Designing a nanobody against a Planctomycetota plasmid stabilization protein

A tryptophan offers its broad ring from the mostly helical surface of our target, a plasmid stabilization protein from Planctomycetota. Every structure and outcome discussed here is computed, not measured.

Target sequence: MTYTVVWKPAAEDELARMWTDAADRAAVTAAANDIDRLLGSSPHDQGESRSGAVRVMFLHPLGVFFHTEDEDRIVSVLRVWRVT

Starting nanobody: QVQLQESGGGLVQAGGSLRLSCAASGNTYSISPMGWYRQAPGKEREFVAAIFSDGSTKYADSVKGRFTISRDNAKNTVYLQMNSLKPEDTAVYYCASGFRGYWGQGTQVTVSS

Predicted complex (target, then binder):
């Protein structure tokens, strides 16, 4: 689509650990994949500004911080956590 | 997209060893973290081992001390060294980035007594 979404290693590890221990693994997977898809197509339509170029987005059961580099067409997922 | 292909399965006597390989192709950012899962006939798929981006590992209690997960980033390959195999280890073994929904096709491991 328009942007390449890159999950930082720390974010990938956070997601993998929560998924491994989750009772609702399918929901965690679906949310992670939907976040990836939405950020790849329209990152500026997602979430809300936090500070500078960092934005926060929620898609149950997950929250993420992400950063968009428009010149390179890259979105970096910086952190991921479980929203209870 | 990521494609995962397992190899190294087969028939082995109890007490023996096998080394499984999982080769990843496509976007290399998605091969870390990676895990191994297994499914015996009539049973649900269960977690075996995982390796994370920081190099840390996690094992199911049933395999701890006998199995070792490792990674070769240059080859985009994750390994499962299985030692002291038991008949109850008989299963189809899958490598996976399960949090992303990427699964290999599986490789059969059969441990005979």
């Amino acid at each position: 689509m328009t942007y390449t979404v890159v999950w930082k290693p720390a974010a990938e590890d956070e997601l993998a650990r929560m998924w491994t221990d989750a009772a609702d693994r399918a929901a965690v997977t679906a949310a992670a994949n939907d976040i990836d898809r939405l950020l790849g197509s329209s990152p500026h339509d997602q979430g809300e500004s936090r500070s500078g170029a960092v934005r926060v987005m929620f898609l149950h059961p997950l929250g993420v911080f992400f950063h968009t580099e428009d010149e390179d067409r890259i979105v970096s997922v910086l952190r991921v956590w479980r929203v209870t | 997209q990521v494609q995962l292909q397992e190899s190294g399965g087969g028939l082995v006597q109890a007490g023996g060893s096998l080394r499984l390989s999982c080769a990843a192709s496509g976007n290399t950012y998605s091969i870390s973290p990676m895990g191994w899962y297994r499914q015996a006939p009539g049973k649900e798929r269960e977690f075996v081992a995982a390796i994370f981006s920081d190099g840390s590992t996690k094992y199911a209690d049933s395999v701890k001390g006998r199995f070792t997960i490792s990674r070769d980033n240059a080859k985009n390959t994750v390994y499962l060294q299985m030692n002291s195999l038991k008949p109850e280890d008989t299963a189809v073994y899958y490598c996976a980035s399960g949090f992303r929904g990427y699964w290999g096709q599986g490789t059969q491991v059969t441990v005979s007594s």

Numbering runs sequentially along each chain, without an antibody scheme. That tryptophan is the target's Trp19. Each round edits the nanobody and is compared with the best design so far.

1. Problem: The binder's Phe99, in CDR3, packs against target Leu15, Ala16 and Trp19, and its backbone hydrogen-bonds to Thr29. How does Phe99Leu fare? Solution: It ranks worse, with no reliable pose. Leucine keeps the hydrophobicity, but this patch may prefer a flat ring.

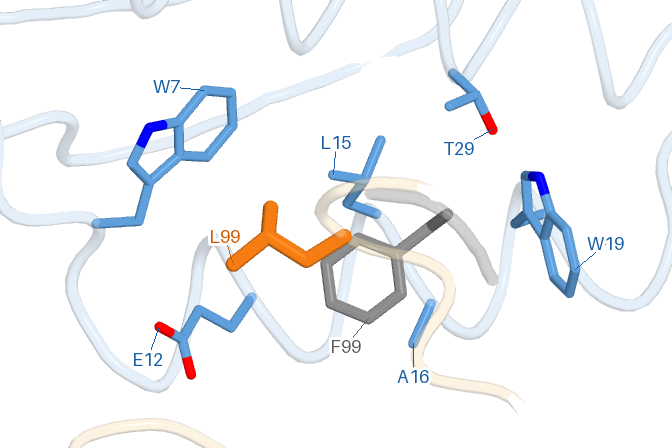
Phe99Leu near target Leu15, Ala16 and Trp19, with the old side chain gray, the new one orange and target residues blue. In every panel, a dashed line is a polar contact in that particular model; the text counts only contacts that most of the models share.

2. Problem: What if Phe99Ile puts a differently branched side chain against that patch? Solution: Predicted binding is weaker, and the pose is again uncertain. Hydrophobicity alone seems insufficient, so Phe99 stays.

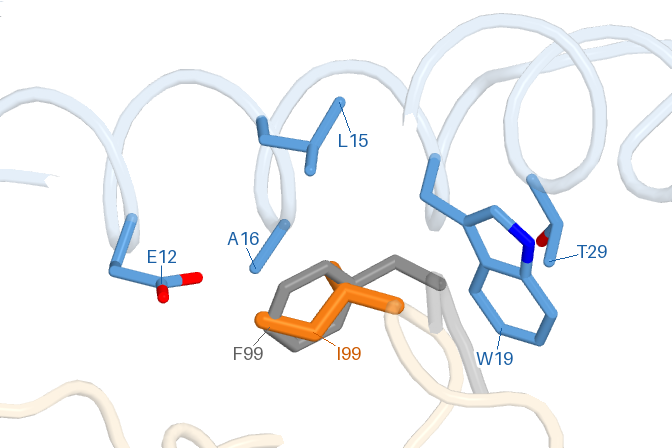
Phe99Ile near target Leu15, Ala16 and Trp19.

3. Problem: Asp54, in CDR2, forms a salt bridge with target Arg17 and a backbone hydrogen bond to Asp13, whose like charge lies close. What does the neutral Asp54Asn do? Solution: It is predicted to be severely damaging, and no dependable pose emerges. Attraction to Arg17 probably outweighs repulsion from Asp13.

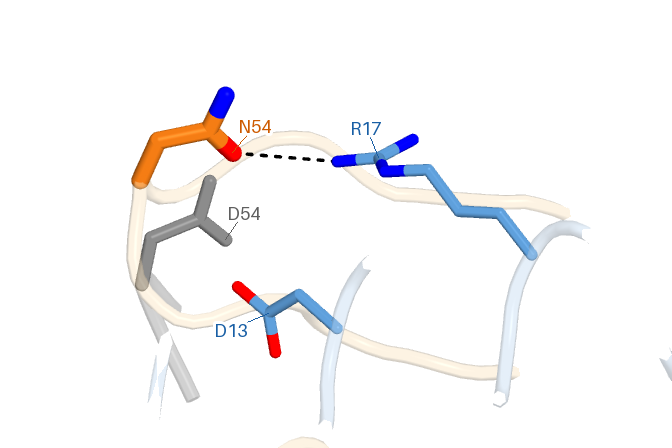
Asp54Asn with target Asp13 and Arg17.

4. Problem: Arg100, in CDR3, makes a salt bridge with target Glu12. What follows from Arg100Tyr? Solution: The variant ranks far worse and cannot be placed with confidence. Tyrosine presumably cannot replace a positive charge facing an acid.

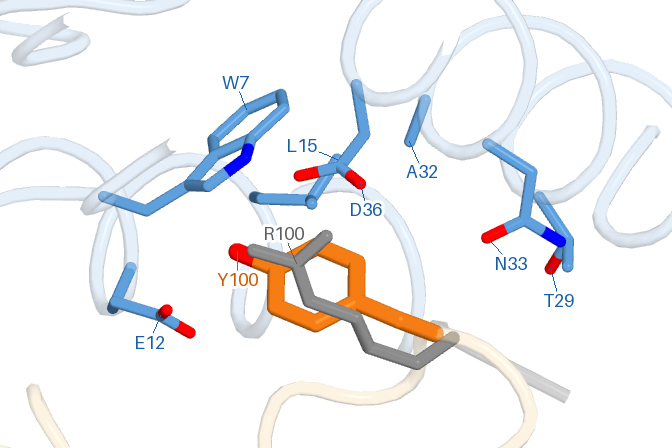
Arg100Tyr near target Trp7, Glu12 and Asp36.

5. Problem: Lys58, in CDR2, pairs with the negative charge of target Asp21. How does Lys58Tyr compare? Solution: Predicted binding is much weaker, with no trustworthy pose. Losing the salt bridge is a likely cause, though the ring's bulk could contribute.

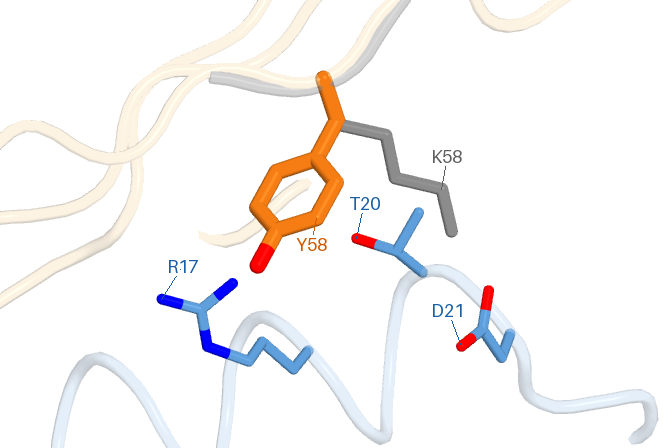
Lys58Tyr laid onto the earlier pose, with target Arg17, Thr20 and Asp21.

6. Problem: Ser56, in CDR2, hydrogen-bonds to target Arg17. What happens when Ser56Glu puts an acid here? Solution: This is predicted to destabilize the complex greatly, leaving the pose unresolved. Opposite charges attract, but glutamate may be too long for a place that serine fits.

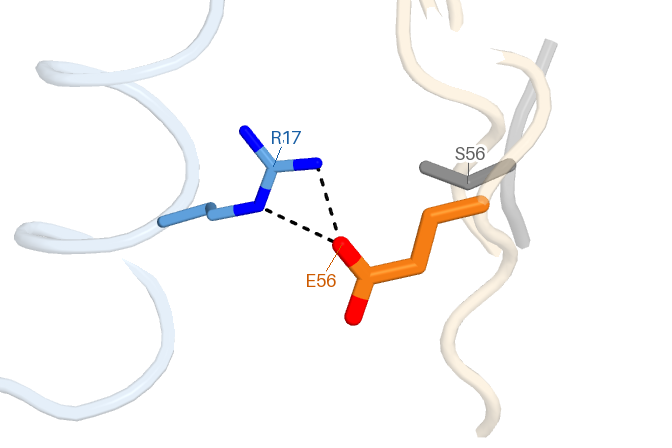
Ser56Glu with target Arg17.

7. Problem: Ser53, in CDR2, hydrogen-bonds to target Asp13 through side chain and backbone. What does Ser53Thr change? Solution: The edit is predicted to be advantageous and is carried forward. Threonine keeps that bonding and also packs against Asp13, so its extra methyl group probably fills spare room.

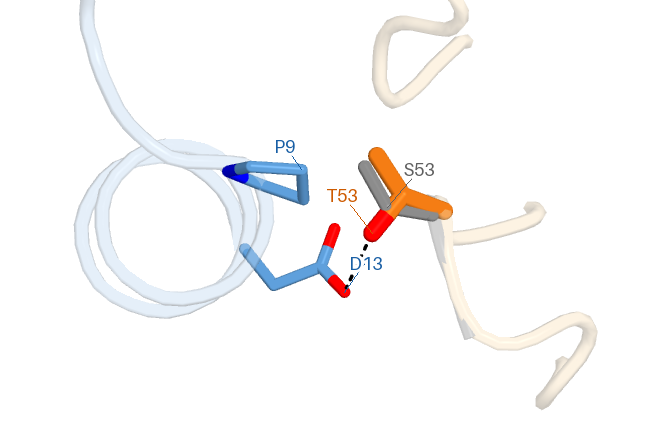
Ser53Thr with target Pro9 and Asp13.

8. Problem: Thr53 now bonds to and rests against target Asp13. What about a ring, Thr53His? Solution: It ranks better and joins the best design so far. Histidine gives up the side-chain bond to Asp13 but keeps the backbone bond, packs on target Pro9 and Asp13, and hydrogen-bonds to Glu12. Its longer reach plausibly explains the gain.

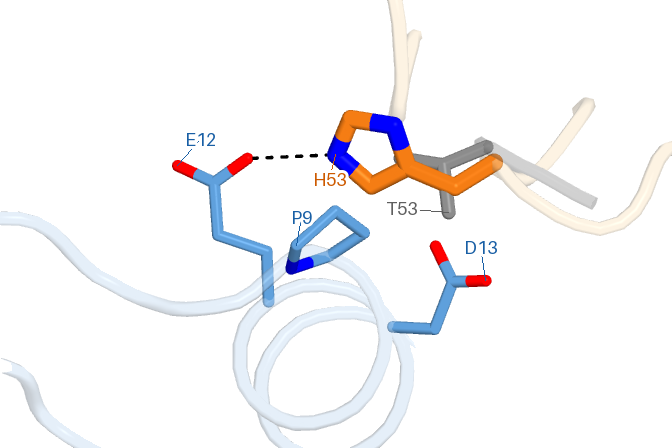
Thr53His with target Pro9, Glu12 and Asp13.

9. Problem: Back at Ser56 and its hydrogen bond to target Arg17, how does the nonpolar Ser56Leu do? Solution: It ranks far worse, without a convincing pose. Leucine has no hydroxyl and, like glutamate, may be too large.

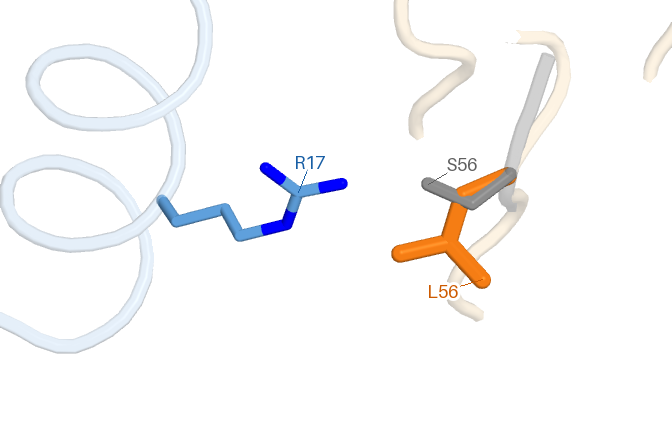
Ser56Leu laid onto the earlier pose, with target Arg17.

10. Problem: Phe99 still lies against target Leu15, Ala16 and Trp19. What is the effect of Phe99His? Solution: It is predicted to stabilize the complex and is kept. His99 preserves the packing and the backbone bond to target Thr29, and gains a hydrogen bond to Glu12, while the binder's His53 loses its own. A ring both flat and polar seems to suit this boundary between hydrophobic and acidic surface.

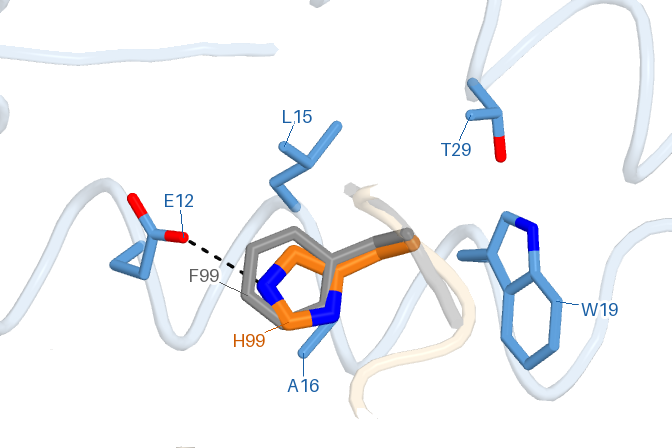
Phe99His with target Glu12, Leu15, Ala16, Trp19 and Thr29.

11. Problem: Phe52, in CDR2, covers target Asp13, Ala16 and Arg17. Where does Phe52Val lead? Solution: Predicted binding is far weaker, and the placement is uncertain. Valine is probably too small to span these neighboring helical turns.

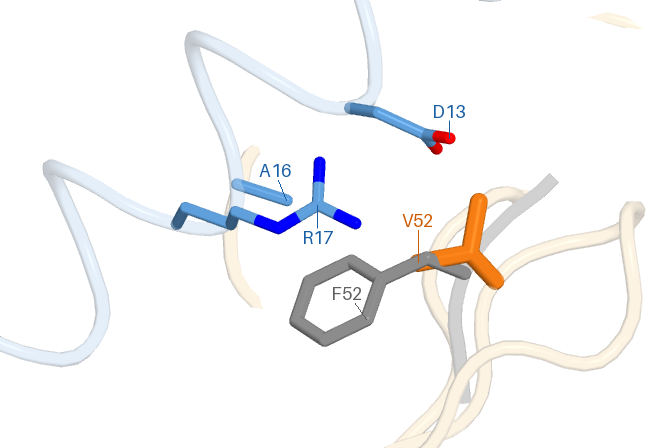
Phe52Val laid onto the earlier pose, with target Asp13, Ala16 and Arg17.

12. Problem: Ser32, in CDR1, only grazes target Glu12. What does Ser32Val do? Solution: It is predicted to be tolerated, ranking about the same, and is not adopted. Valine makes no lasting contact with the target, suggesting that this position is peripheral.

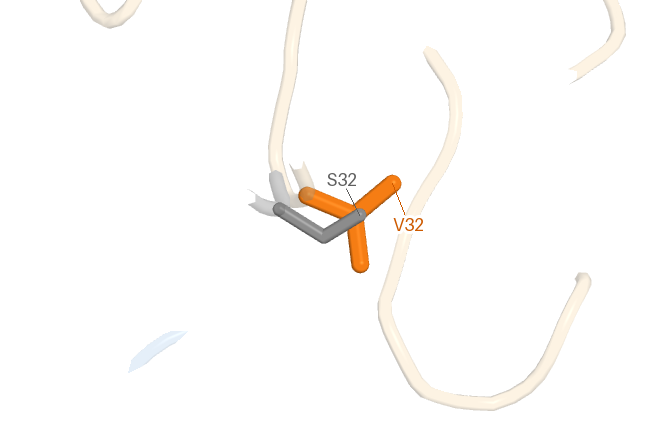
Ser32Val, with no target residue close enough to draw.

13. Problem: His99 combines packing on the target's Trp19 patch with a hydrogen bond to Glu12. How does His99Asn compare? Solution: It ranks much worse. Asparagine still touches target Leu15, Ala16 and Trp19 and keeps the backbone bond to Thr29, but loses Glu12. Since phenylalanine also lacks that bond, the missing ring probably matters too.

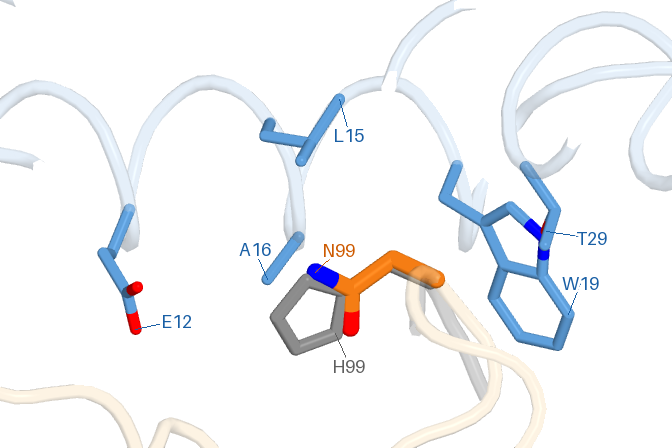
His99Asn with target Glu12, Leu15, Ala16, Trp19 and Thr29.

14. Problem: Asp54 sits between target Asp13 and its salt-bridge partner Arg17. What if Asp54Arg reverses the charge? Solution: This is predicted to be very damaging. Arginine keeps the backbone bond to Asp13 and packs on target Ala10, but the salt bridge is gone. As with asparagine, the lost negative charge is the likely cost.

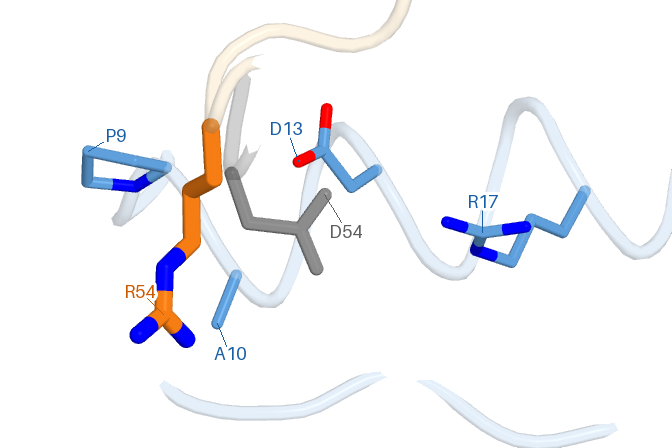
Asp54Arg with target Ala10, Asp13 and Arg17.

15. Problem: What happens if Ser56Met replaces the hydroxyl bonded to target Arg17 with a flexible chain? Solution: Predicted binding is weaker. Methionine merely brushes Arg17, with no hydrogen bond. Its flexibility may explain why it costs less than glutamate or leucine.

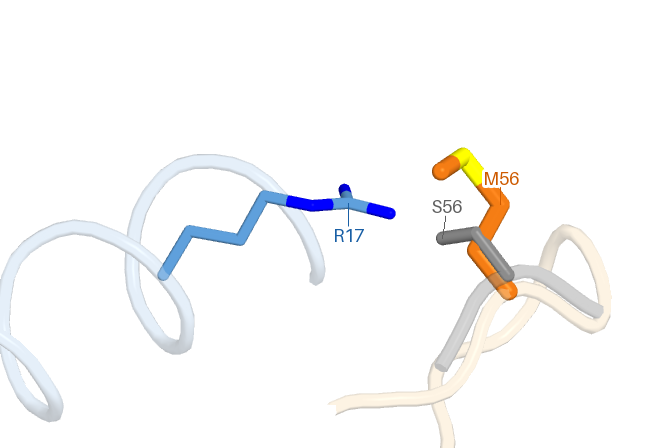
Ser56Met with target Arg17.

16. Problem: Gly98, in CDR3, now makes backbone hydrogen bonds to target Trp19 and Thr29. What does Gly98Thr bring? Solution: It is predicted to destabilize the complex strongly. Threonine packs on Trp19 and keeps that bond, but it and the binder's His99 lose their backbone bonds to Thr29. A side chain here probably displaces the loop.

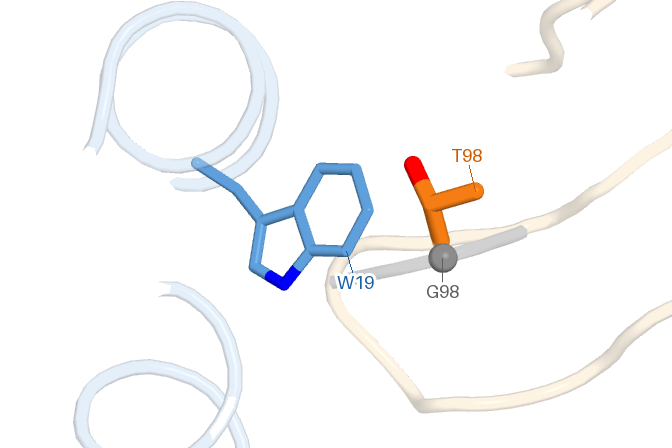
Gly98Thr with target Trp19.

17. Problem: Arg100 now packs on target Trp7 and forms salt bridges with Glu12 and Asp36. How does Arg100Leu fare? Solution: It ranks worse. Leucine only skims Glu12, although the binder's His53 regains its hydrogen bond to that residue and Lys58 gains one to target Thr20. These apparently cannot make up for the lost charge, which tyrosine also lacks.

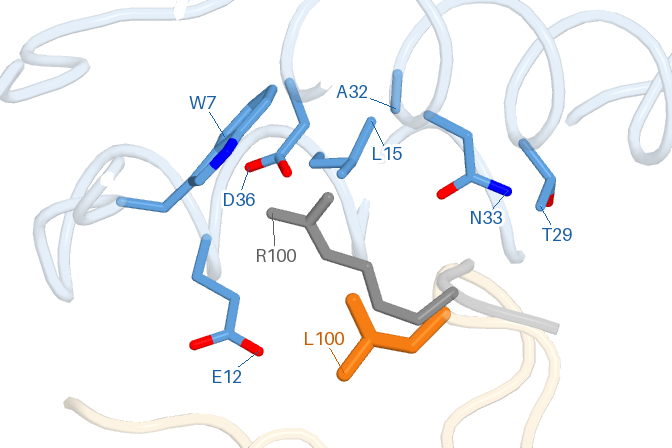
Arg100Leu near target Trp7, Glu12 and Asp36.

18. Problem: What if Asp54Trp places a large ring where aspartate meets target Asp13 and Arg17? Solution: Predicted binding is much weaker. Tryptophan packs on target Pro9 and Ala10 but loses the salt bridge and the backbone bond. Added packing seems a poor substitute for the acid.

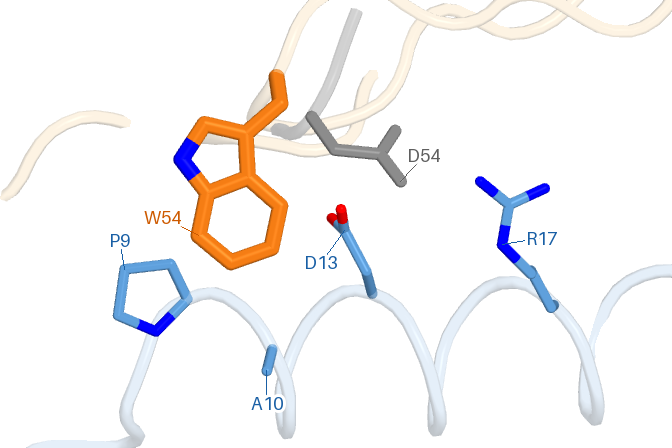
Asp54Trp with target Pro9, Ala10, Asp13 and Arg17.

19. Problem: Gly101, in CDR3, makes only glancing contact with target Thr29. What follows from Gly101Glu? Solution: The variant ranks far worse. Glutamate packs on Thr29, while the binder's Gly98 loses its backbone bonds to target Trp19 and Thr29. The new side chain likely shifts the loop.

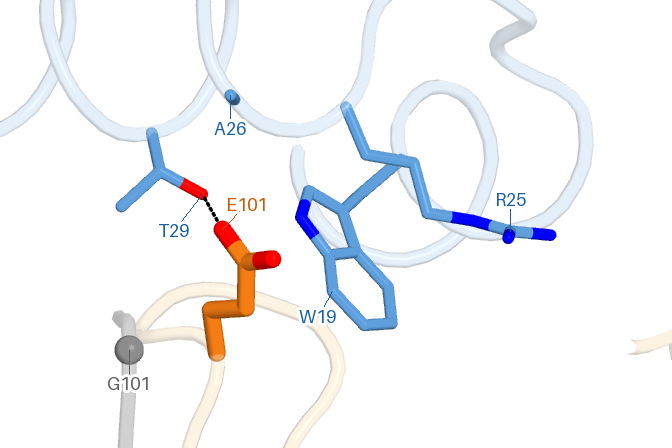
Gly101Glu with target Trp19, Arg25, Ala26 and Thr29.

The best design overall carries Ser53His + Phe99His, the former reached by way of threonine. It ranks far better than the start, and its interface is predicted with confidence.

Final nanobody: QVQLQESGGGLVQAGGSLRLSCAASGNTYSISPMGWYRQAPGKEREFVAAIFHDGSTKYADSVKGRFTISRDNAKNTVYLQMNSLKPEDTAVYYCASGHRGYWGQGTQVTVSS

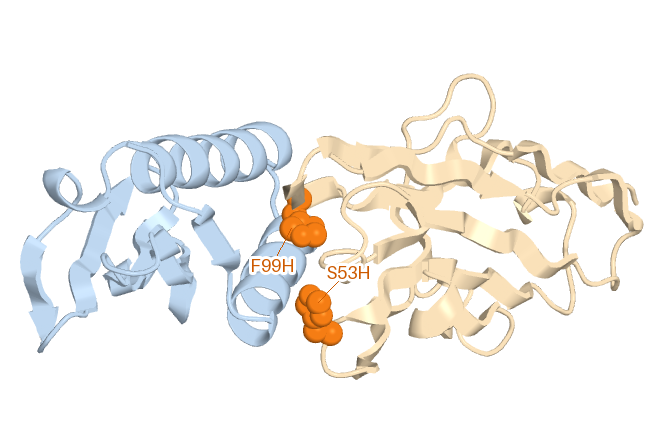
The final complex, target pale blue and binder pale orange, with the side chains that differ from the start as orange spheres.

What does this target want from a binder? The predictions favor flat rings against its helical face: His99 on target Leu15, Ala16 and Trp19 with a bond to Glu12, His53 on Pro9, Glu12 and Asp13, and Phe52 across Asp13, Ala16 and Arg17. The binder's Pro33, Tyr37, Phe47 and Trp103 add packing, though no round tests them.

They also favor matched charges, with the binder's Asp54 facing Arg17, Lys58 facing Asp21, and Arg100 facing Glu12 and Asp36. Small residues are preferred elsewhere: Ser56 for its hydrogen bond to target Arg17, and Gly98 and Gly101, apparently to let the CDR3 backbone bond to Trp19 and Thr29. The predictions argue against trading salt bridges for packing, replacing the rings at binder positions 52 and 99 with nonaromatic side chains, and enlarging positions 56, 98 or 101.